# Design review: a minibinder against a CarD family regulator

The starting design is an 88-residue minibinder directed at a CarD family transcriptional regulator from Myxococcota.

Target sequence: MLRVLGKDMTLMVPMSNADSVGLRNLITNEQVEEVYEVLRKRGEKISTATWNRRHREYMDKIRTGSLAKIATVLRDLYLLRGDKDLSYGERNMLETARALLIQELALVKEKTEDEVEKEIEAMFT

Starting design: SKKFIPIHIFVTGEFFEENKEKIEKAFKRIEDETKKTVGKENVEGPNLIPLLDPKGGVGEYLYDFAIIKNFEKAEKIIDFAVEELKKI

The predicted pose of the binder on its target:
Amino acid sequence: MLRVLGKDMTLMVPMSNADSVGLRNLITNEQVEEVYEVLRKRGEKISTATWNRRHREYMDKIRTGSLAKIATVLRDLYLLRGDKDLSYGERNMLETARALLIQELALVKEKTEDEVEKEIEAMFT
Amino acid sequence: SKKFIPIHIFVTGEFFEENKEKIEKAFKRIEDETKKTVGKENVEGPNLIPLLDPKGGVGEYLYDFAIIKNFEKAEKIIDFAVEELKKI
């Protein structure tokens, strides 16, 4: 569900089901595994687009609230970190994507955010 | 399966800084009404997350919370939040 409150504010209920109350199910264990498969995926080319273009694409994905799309952002930035030192903007985007992903995964998995963070970090070391 | 309803409120950085006190009061009223309506133990968050623009300024703020039970009341909470935000 999307409620636009003018140019300055938007209220969003991410991953909304098509029911009358905007309720969505928690992602299933299968869907959690799909998110982890996104994080594990290797062999894709790292984007050569400018930071302005990458930033827009990453922000669009984050705004969807889709964990799979947020995981794509996080994977891209973690893999880029293996190739170079990240800029301040890239590091902040990585931290933002990670925080949002961990917040929901911790709720679903009934683990602490620290435990989930360690699981994700382990995929990139 | 477990269920929850995440609620995300995006506010442009410029508008947030220009109206900070009003927005913070609205967020507090939304939090209080949500906890009253669904029970305080059934609310996750809230969190306020700065989303940087490409130049490192805050392009938007994300206010993020979730309802984890009493989901039949979610539309009331969303409507309340919209009405409080429209007052700004």

All structures and all verdicts on binding here come from computation, with nothing measured.

The binder's first strand pairs with the target through backbone hydrogen bonds, from His8, Phe10 and Thr12 to target Met12, Thr10 and Asp8 respectively. Its second and third strands face target helices, its second helix covers target Met1, Arg3 and Leu5, and its N-terminal loop lies by target Leu26.

Each variant is compared with the parent, the best design so far. Residues belong to the binder unless assigned to the target.

## p.Asp53Thr

The p.Asp53Thr variant's predicted affinity is lower than the parent's. Asp53, in the second strand, only grazes target His55, and the variant cannot be placed reliably, so contacts leave the loss unexplained.

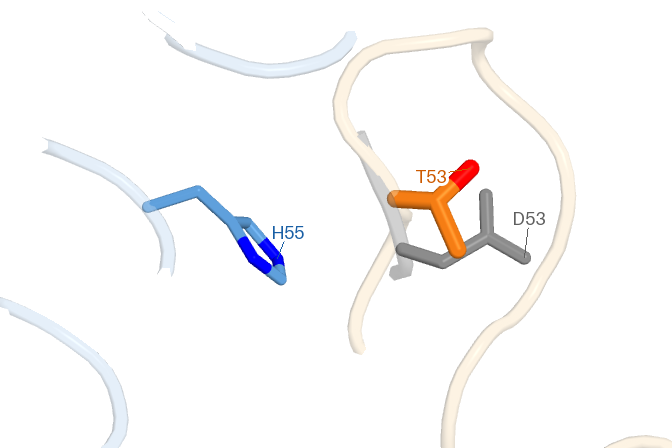
p.Asp53Thr beside target His55, with the old side chain gray, the new one orange and target residues blue. Throughout, dashed lines are the polar contacts of just the one model drawn; the description keeps to bonds found in a majority of the models.

## p.Val11Phe and p.Ile68Tyr

Modelled binding is impaired with p.Val11Phe and p.Ile68Tyr. Val11 rests against target Met9, while loop residue Ile68 just reaches target Leu107. The aromatic rings may be too bulky, but no dependable pose is available and neither can be singled out.

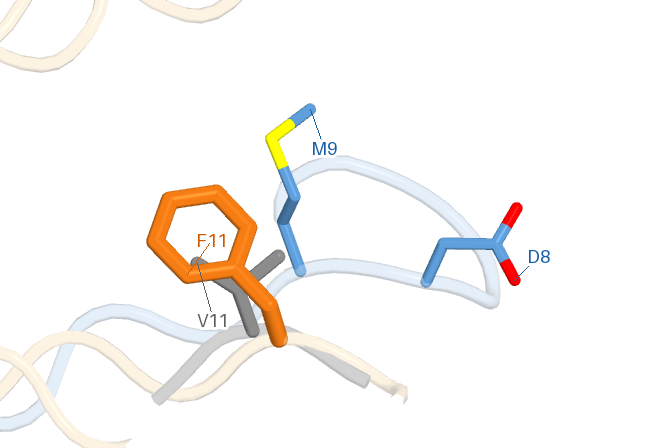
p.Val11Phe with target Asp8 and Met9.

## p.Leu85Ile

Once p.Leu85Ile is in the sequence, computed affinity is lower. Leu85, in the second helix, meets target Leu5 and Met9. The variant's placement is uncertain, but isoleucine branches nearer the backbone and may suit this helical position less well.

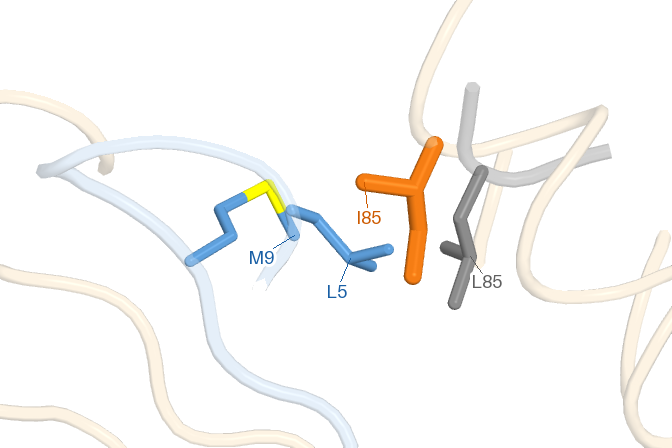
p.Leu85Ile with target Leu5 and Met9.

## p.Phe4Ile

After p.Phe4Ile, the binder is predicted to hold the target more tightly. Phe4 lies against target Arg24, Leu26, Glu104 and Leu107. Ile4 keeps the last two, adds target Ile27 and Val108, and forms a backbone hydrogen bond with that Ile27. Lys2 gains another with target Val108. The smaller hydrophobic side chain apparently lets the loop settle differently. This variant becomes the parent.

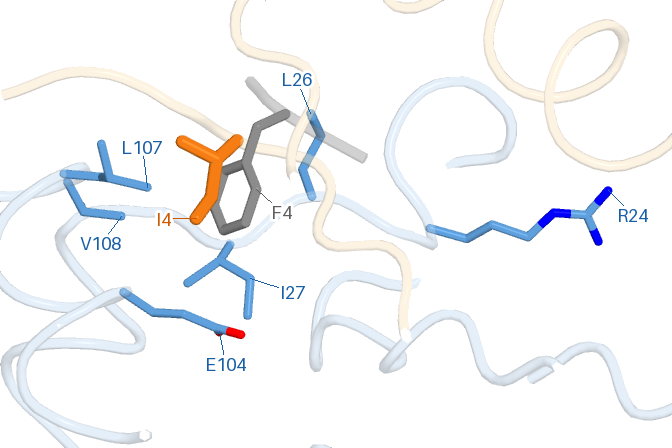
p.Phe4Ile among target Arg24, Leu26, Ile27, Glu104, Leu107 and Val108.

## p.Asp64Arg

With p.Asp64Arg, the binder is expected to bind much more tightly. Asp64, in the third strand, holds a negative charge near target Glu104. Arg64 forms a salt bridge there, lies along target Leu100 and Gln103, and hydrogen-bonds to the backbone of that leucine. Turning repulsion into attraction probably explains much of the gain. The substitution is carried forward.

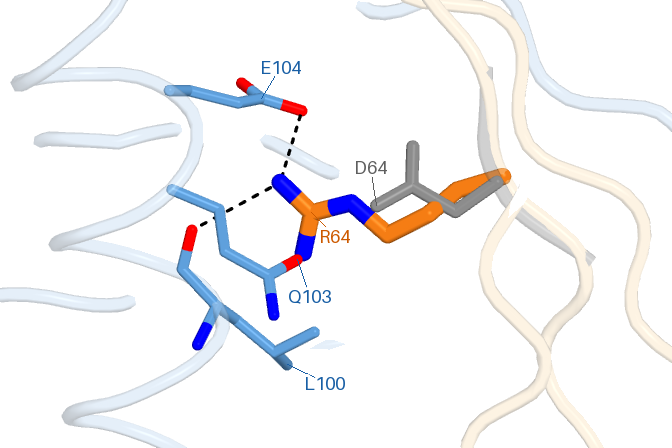
p.Asp64Arg with target Leu100, Gln103 and Glu104.

## p.Leu51Ile

The p.Leu51Ile variant's modelled engagement with the target weakens. Like leucine, Ile51 touches target Met59 from the second strand, and it adds target Thr96. However, Pro54 and Arg64 lose hydrogen bonds to the target backbone, and Glu44 approaches the like-charged target Glu113. The altered branching may shift how the sheet sits.

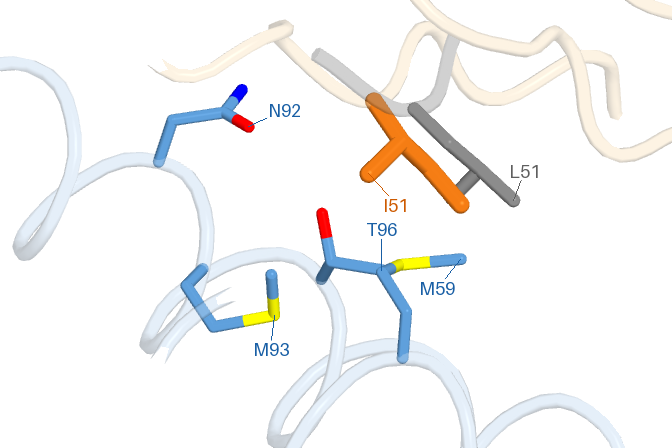
p.Leu51Ile with target Met59 and Thr96.

## p.Val11Phe and p.Leu51Val

With p.Val11Phe and p.Leu51Val, predicted affinity is far below the parent's. Phe11 still meets target Met9. Val51 keeps target Met59 and, like isoleucine, adds target Thr96, while Glu44 again nears target Glu113. This hints that β-branching suits position 51 poorly, although Phe11 may share responsibility.

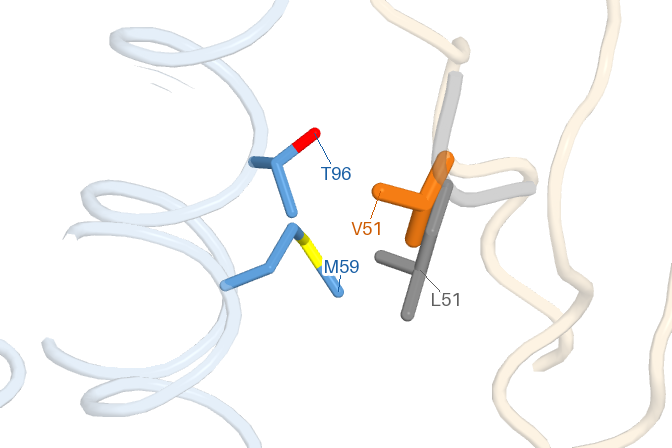
p.Leu51Val with target Met59 and Thr96.

## p.Ile4Gln and p.Leu52Val

Computed binding is severely impaired by p.Ile4Gln with p.Leu52Val. Glutamine brings a polar group to a site lined by target Ile27, Leu107 and Val108. Valine shortens a side chain that reaches target Tyr88 and Asn92. Either could be costly, but the variant has no trustworthy pose.

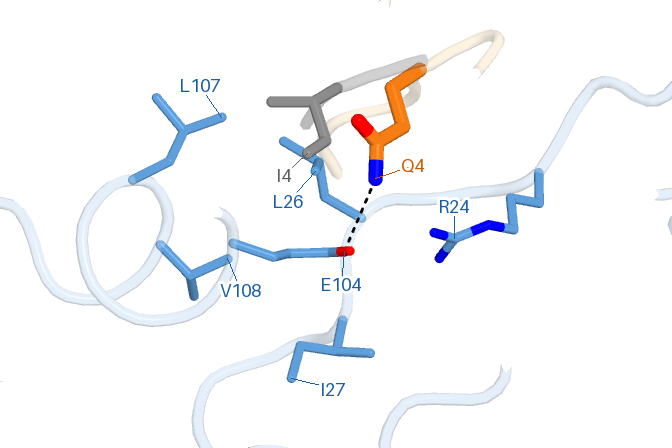
p.Ile4Gln with target Ile27, Glu104, Leu107 and Val108.

## p.Lys2Glu and p.Asp53Gln

Once p.Lys2Glu and p.Asp53Gln are present, expected affinity is much lower. Lys2 contacts target Leu107 and Glu110 and hydrogen-bonds to the backbone of target Val108, whereas Glu2 merely brushes the surface. Gln53, like aspartate, hardly reaches target His55. The loop's grip looks looser, but the two effects cannot be separated.

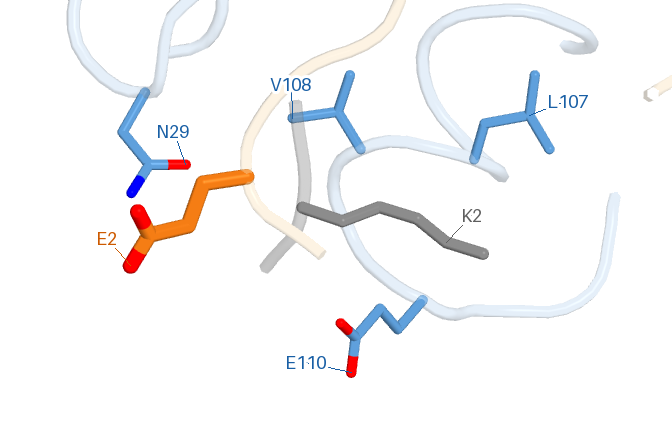
p.Lys2Glu near target Asn29, Leu107, Val108 and Glu110.

## p.Ile5Leu and p.Ala66Ile

After p.Ile5Leu and p.Ala66Ile, the modelled hold on the target is tighter. Leu5, in the first strand, keeps target Asn25 and Leu26 and adds target Val13. Ala66, in the third, scarcely reaches target Leu107, while Ile66 rests against both it and target Gln103. Asn47 also gains a hydrogen bond to that glutamine. Fuller hydrophobic packing is a plausible cause, though neither substitution is isolated. Both enter the parent.

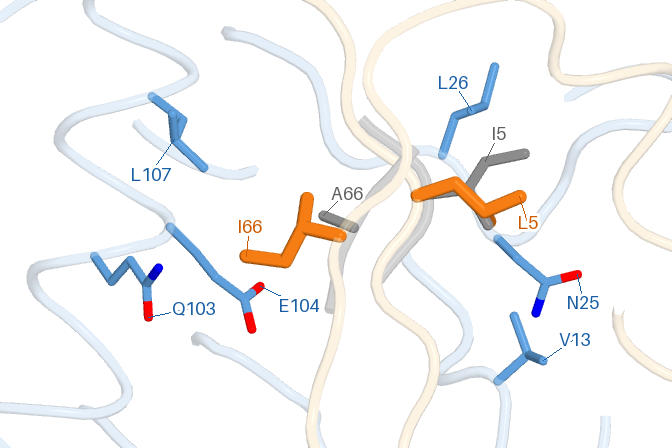
p.Ile5Leu and p.Ala66Ile with target Val13, Asn25, Leu26, Gln103 and Leu107.

## p.His8Phe and p.Pro54Ser

With p.His8Phe and p.Pro54Ser, the binder is expected to bind about as tightly. Phe8 preserves the strand pairing with target Met12 and adds target Gly65. Ser54 keeps the loop's backbone hydrogen bond to target Trp51 and adds a hydrogen bond to target Asn52. The extra contacts bring no clear benefit, and the parent stays.

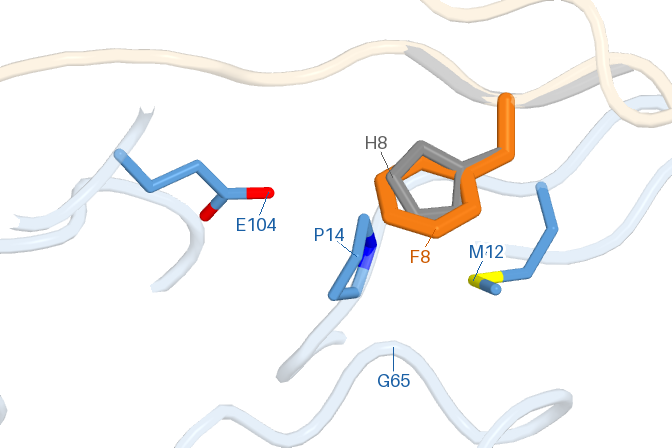
p.His8Phe with target Met12, Pro14 and Gly65.

## p.Ile78Arg

The p.Ile78Arg variant's predicted engagement remains about steady. Ile78, in the second helix, touches target Met1, Arg3, Leu11 and Val13, and Arg78 retains only the valine. The contacts do not explain this tolerance, and the substitution is not kept.

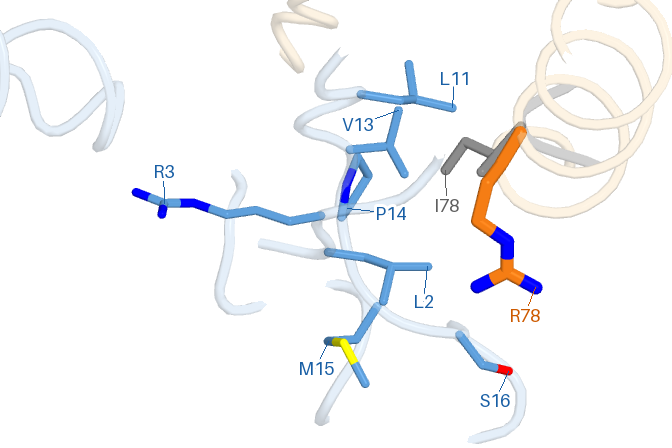
p.Ile78Arg with target Arg3, Leu11 and Val13.

## p.Leu51Pro and p.Asp53Arg

Affinity with p.Leu51Pro and p.Asp53Arg is computed to be far lower. No reliable pose emerges. Proline replaces the leucine facing target Met59 and, lacking a backbone NH, may disrupt the second strand. Arginine also reverses the charge near target His55, so the cause remains open.

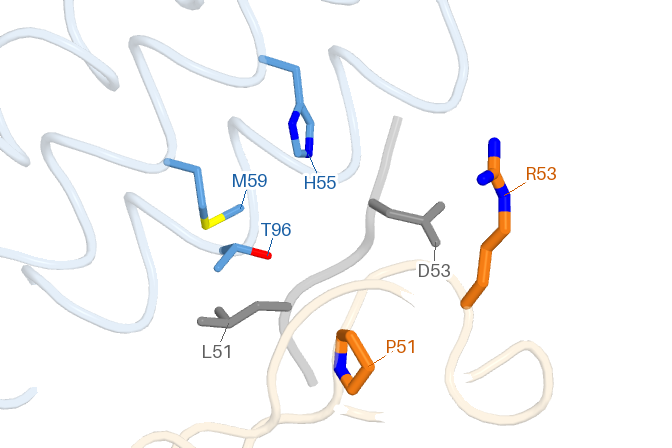
p.Leu51Pro and p.Asp53Arg laid onto the parent's pose, with target His55, Met59 and Thr96.

## p.Lys3Arg

Predicted binding is essentially unchanged by p.Lys3Arg. Arg3 keeps the loop's contact with target Thr28 and adds target Leu26. Either long, positive side chain seems adequate, and the parent retains lysine.

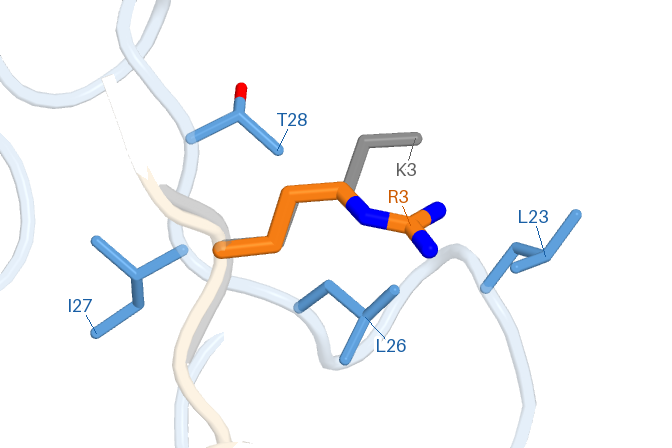
p.Lys3Arg with target Leu26 and Thr28.

## p.Phe10Gln

Once p.Phe10Gln is introduced, modelled affinity drops sharply. Gln10 keeps the backbone hydrogen bond with target Thr10 and the contact with target Met12, but loses target Arg63. Strand pairing alone seems insufficient: the ring probably supplies nonpolar surface against the methionine and a favorable face for the arginine.

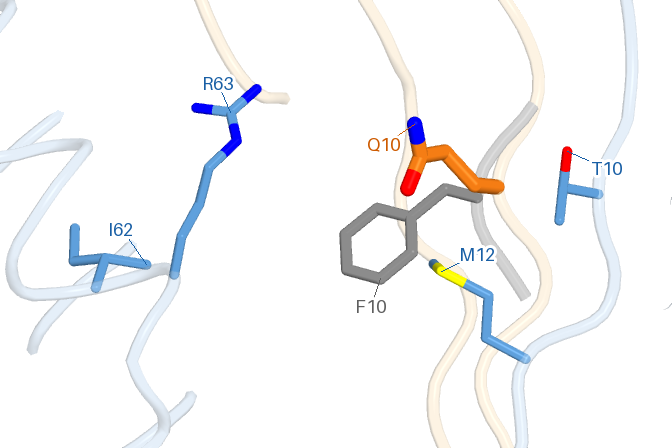
p.Phe10Gln with target Thr10, Met12 and Arg63.

## p.Ile49Asn and p.Ile66Ala

After p.Ile49Asn and p.Ile66Ala, the binder is predicted to hold on far more loosely. Position 49, in the second strand, only skims target Leu100 with either residue. Ala66 gives up the close fit with target Gln103 and Leu107, and Arg64 loses its hydrogen bond to the target backbone. This fits a useful role for Ile66, though the polar Asn49 may also contribute.

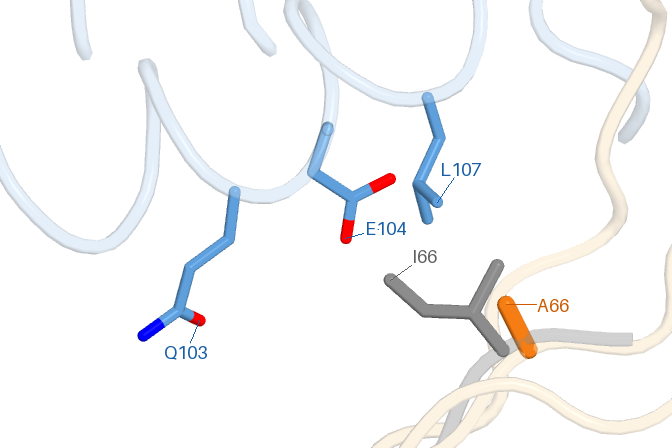
p.Ile66Ala with target Gln103, Glu104 and Leu107.

## p.Arg64Val

With p.Arg64Val, the binder is expected to bind much less tightly. Valine still touches target Leu100 but loses the hydrogen bonds to it and target Gln103, along with the salt bridge to target Glu104. The N-terminal loop also shifts. Since valine is neutral, the inference is that arginine does more than remove aspartate's repulsion.

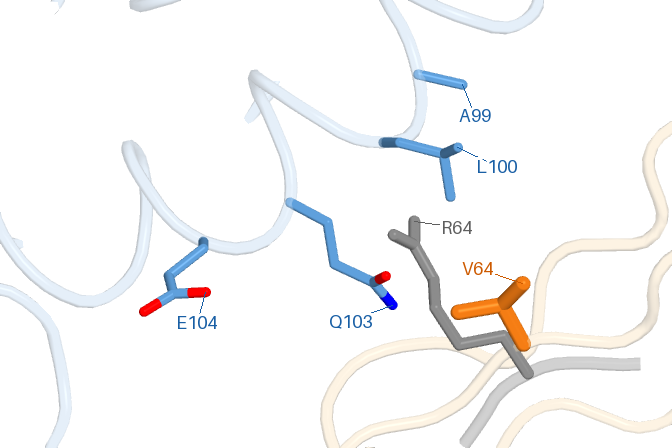
p.Arg64Val with target Leu100, Gln103 and Glu104.

## p.Lys2Glu and p.Arg64Lys

With p.Lys2Glu and p.Arg64Lys, computed engagement holds roughly steady, and the parent stays. Lys64 loses arginine's hydrogen bonds but preserves the salt bridge to target Glu104, suggesting that positive charge matters most. Glu2 is tolerated despite approaching target Glu110, which casts suspicion on Gln53 in the earlier pairing.

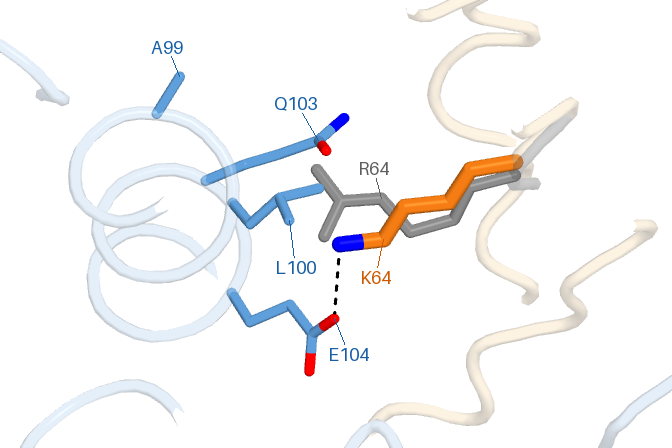
p.Arg64Lys with target Leu100, Gln103 and Glu104.

## The final design

The best design carries p.Phe4Ile, p.Ile5Leu, p.Asp64Arg and p.Ala66Ile. Its predicted binding is far stronger than the starting design's, and its interface is modelled with confidence.

Final design: SKKILPIHIFVTGEFFEENKEKIEKAFKRIEDETKKTVGKENVEGPNLIPLLDPKGGVGEYLYRFIIIKNFEKAEKIIDFAVEELKKI

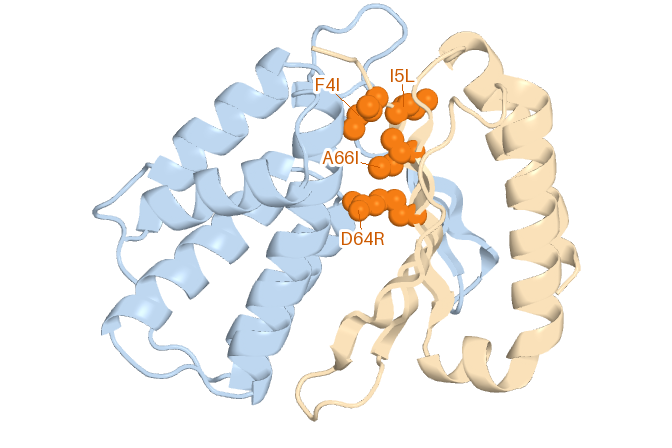
The final complex, with the target pale blue, the binder pale orange and side chains that differ from the start as orange spheres.

## What the target wants

The predictions favor a binder strand paired with target Asp8, Thr10 and Met12, with phenylalanine at position 10 against target Met12 and Arg63. They also favor a long, positive side chain at 64, facing target Glu104. Isoleucine suits position 4, between target Ile27 and Val108. Leu5 and Ile66, supported as a pair, extend the packing to target Val13 and along target Gln103 and Leu107. Leucine is preferred over isoleucine at 51 and 85.

The predictions argue against aspartate or valine at 64 and glutamine at 10. Asp53 is best left alone, since every variant replacing it fares worse despite its slight contact. Phe11, Gln4, Val52, Asn49, Pro51, Val51 and Tyr68 warrant caution, though each appears only alongside another substitution. Positions 3 and 78, and 8 and 54 together, tolerate the replacements tried without a predicted gain.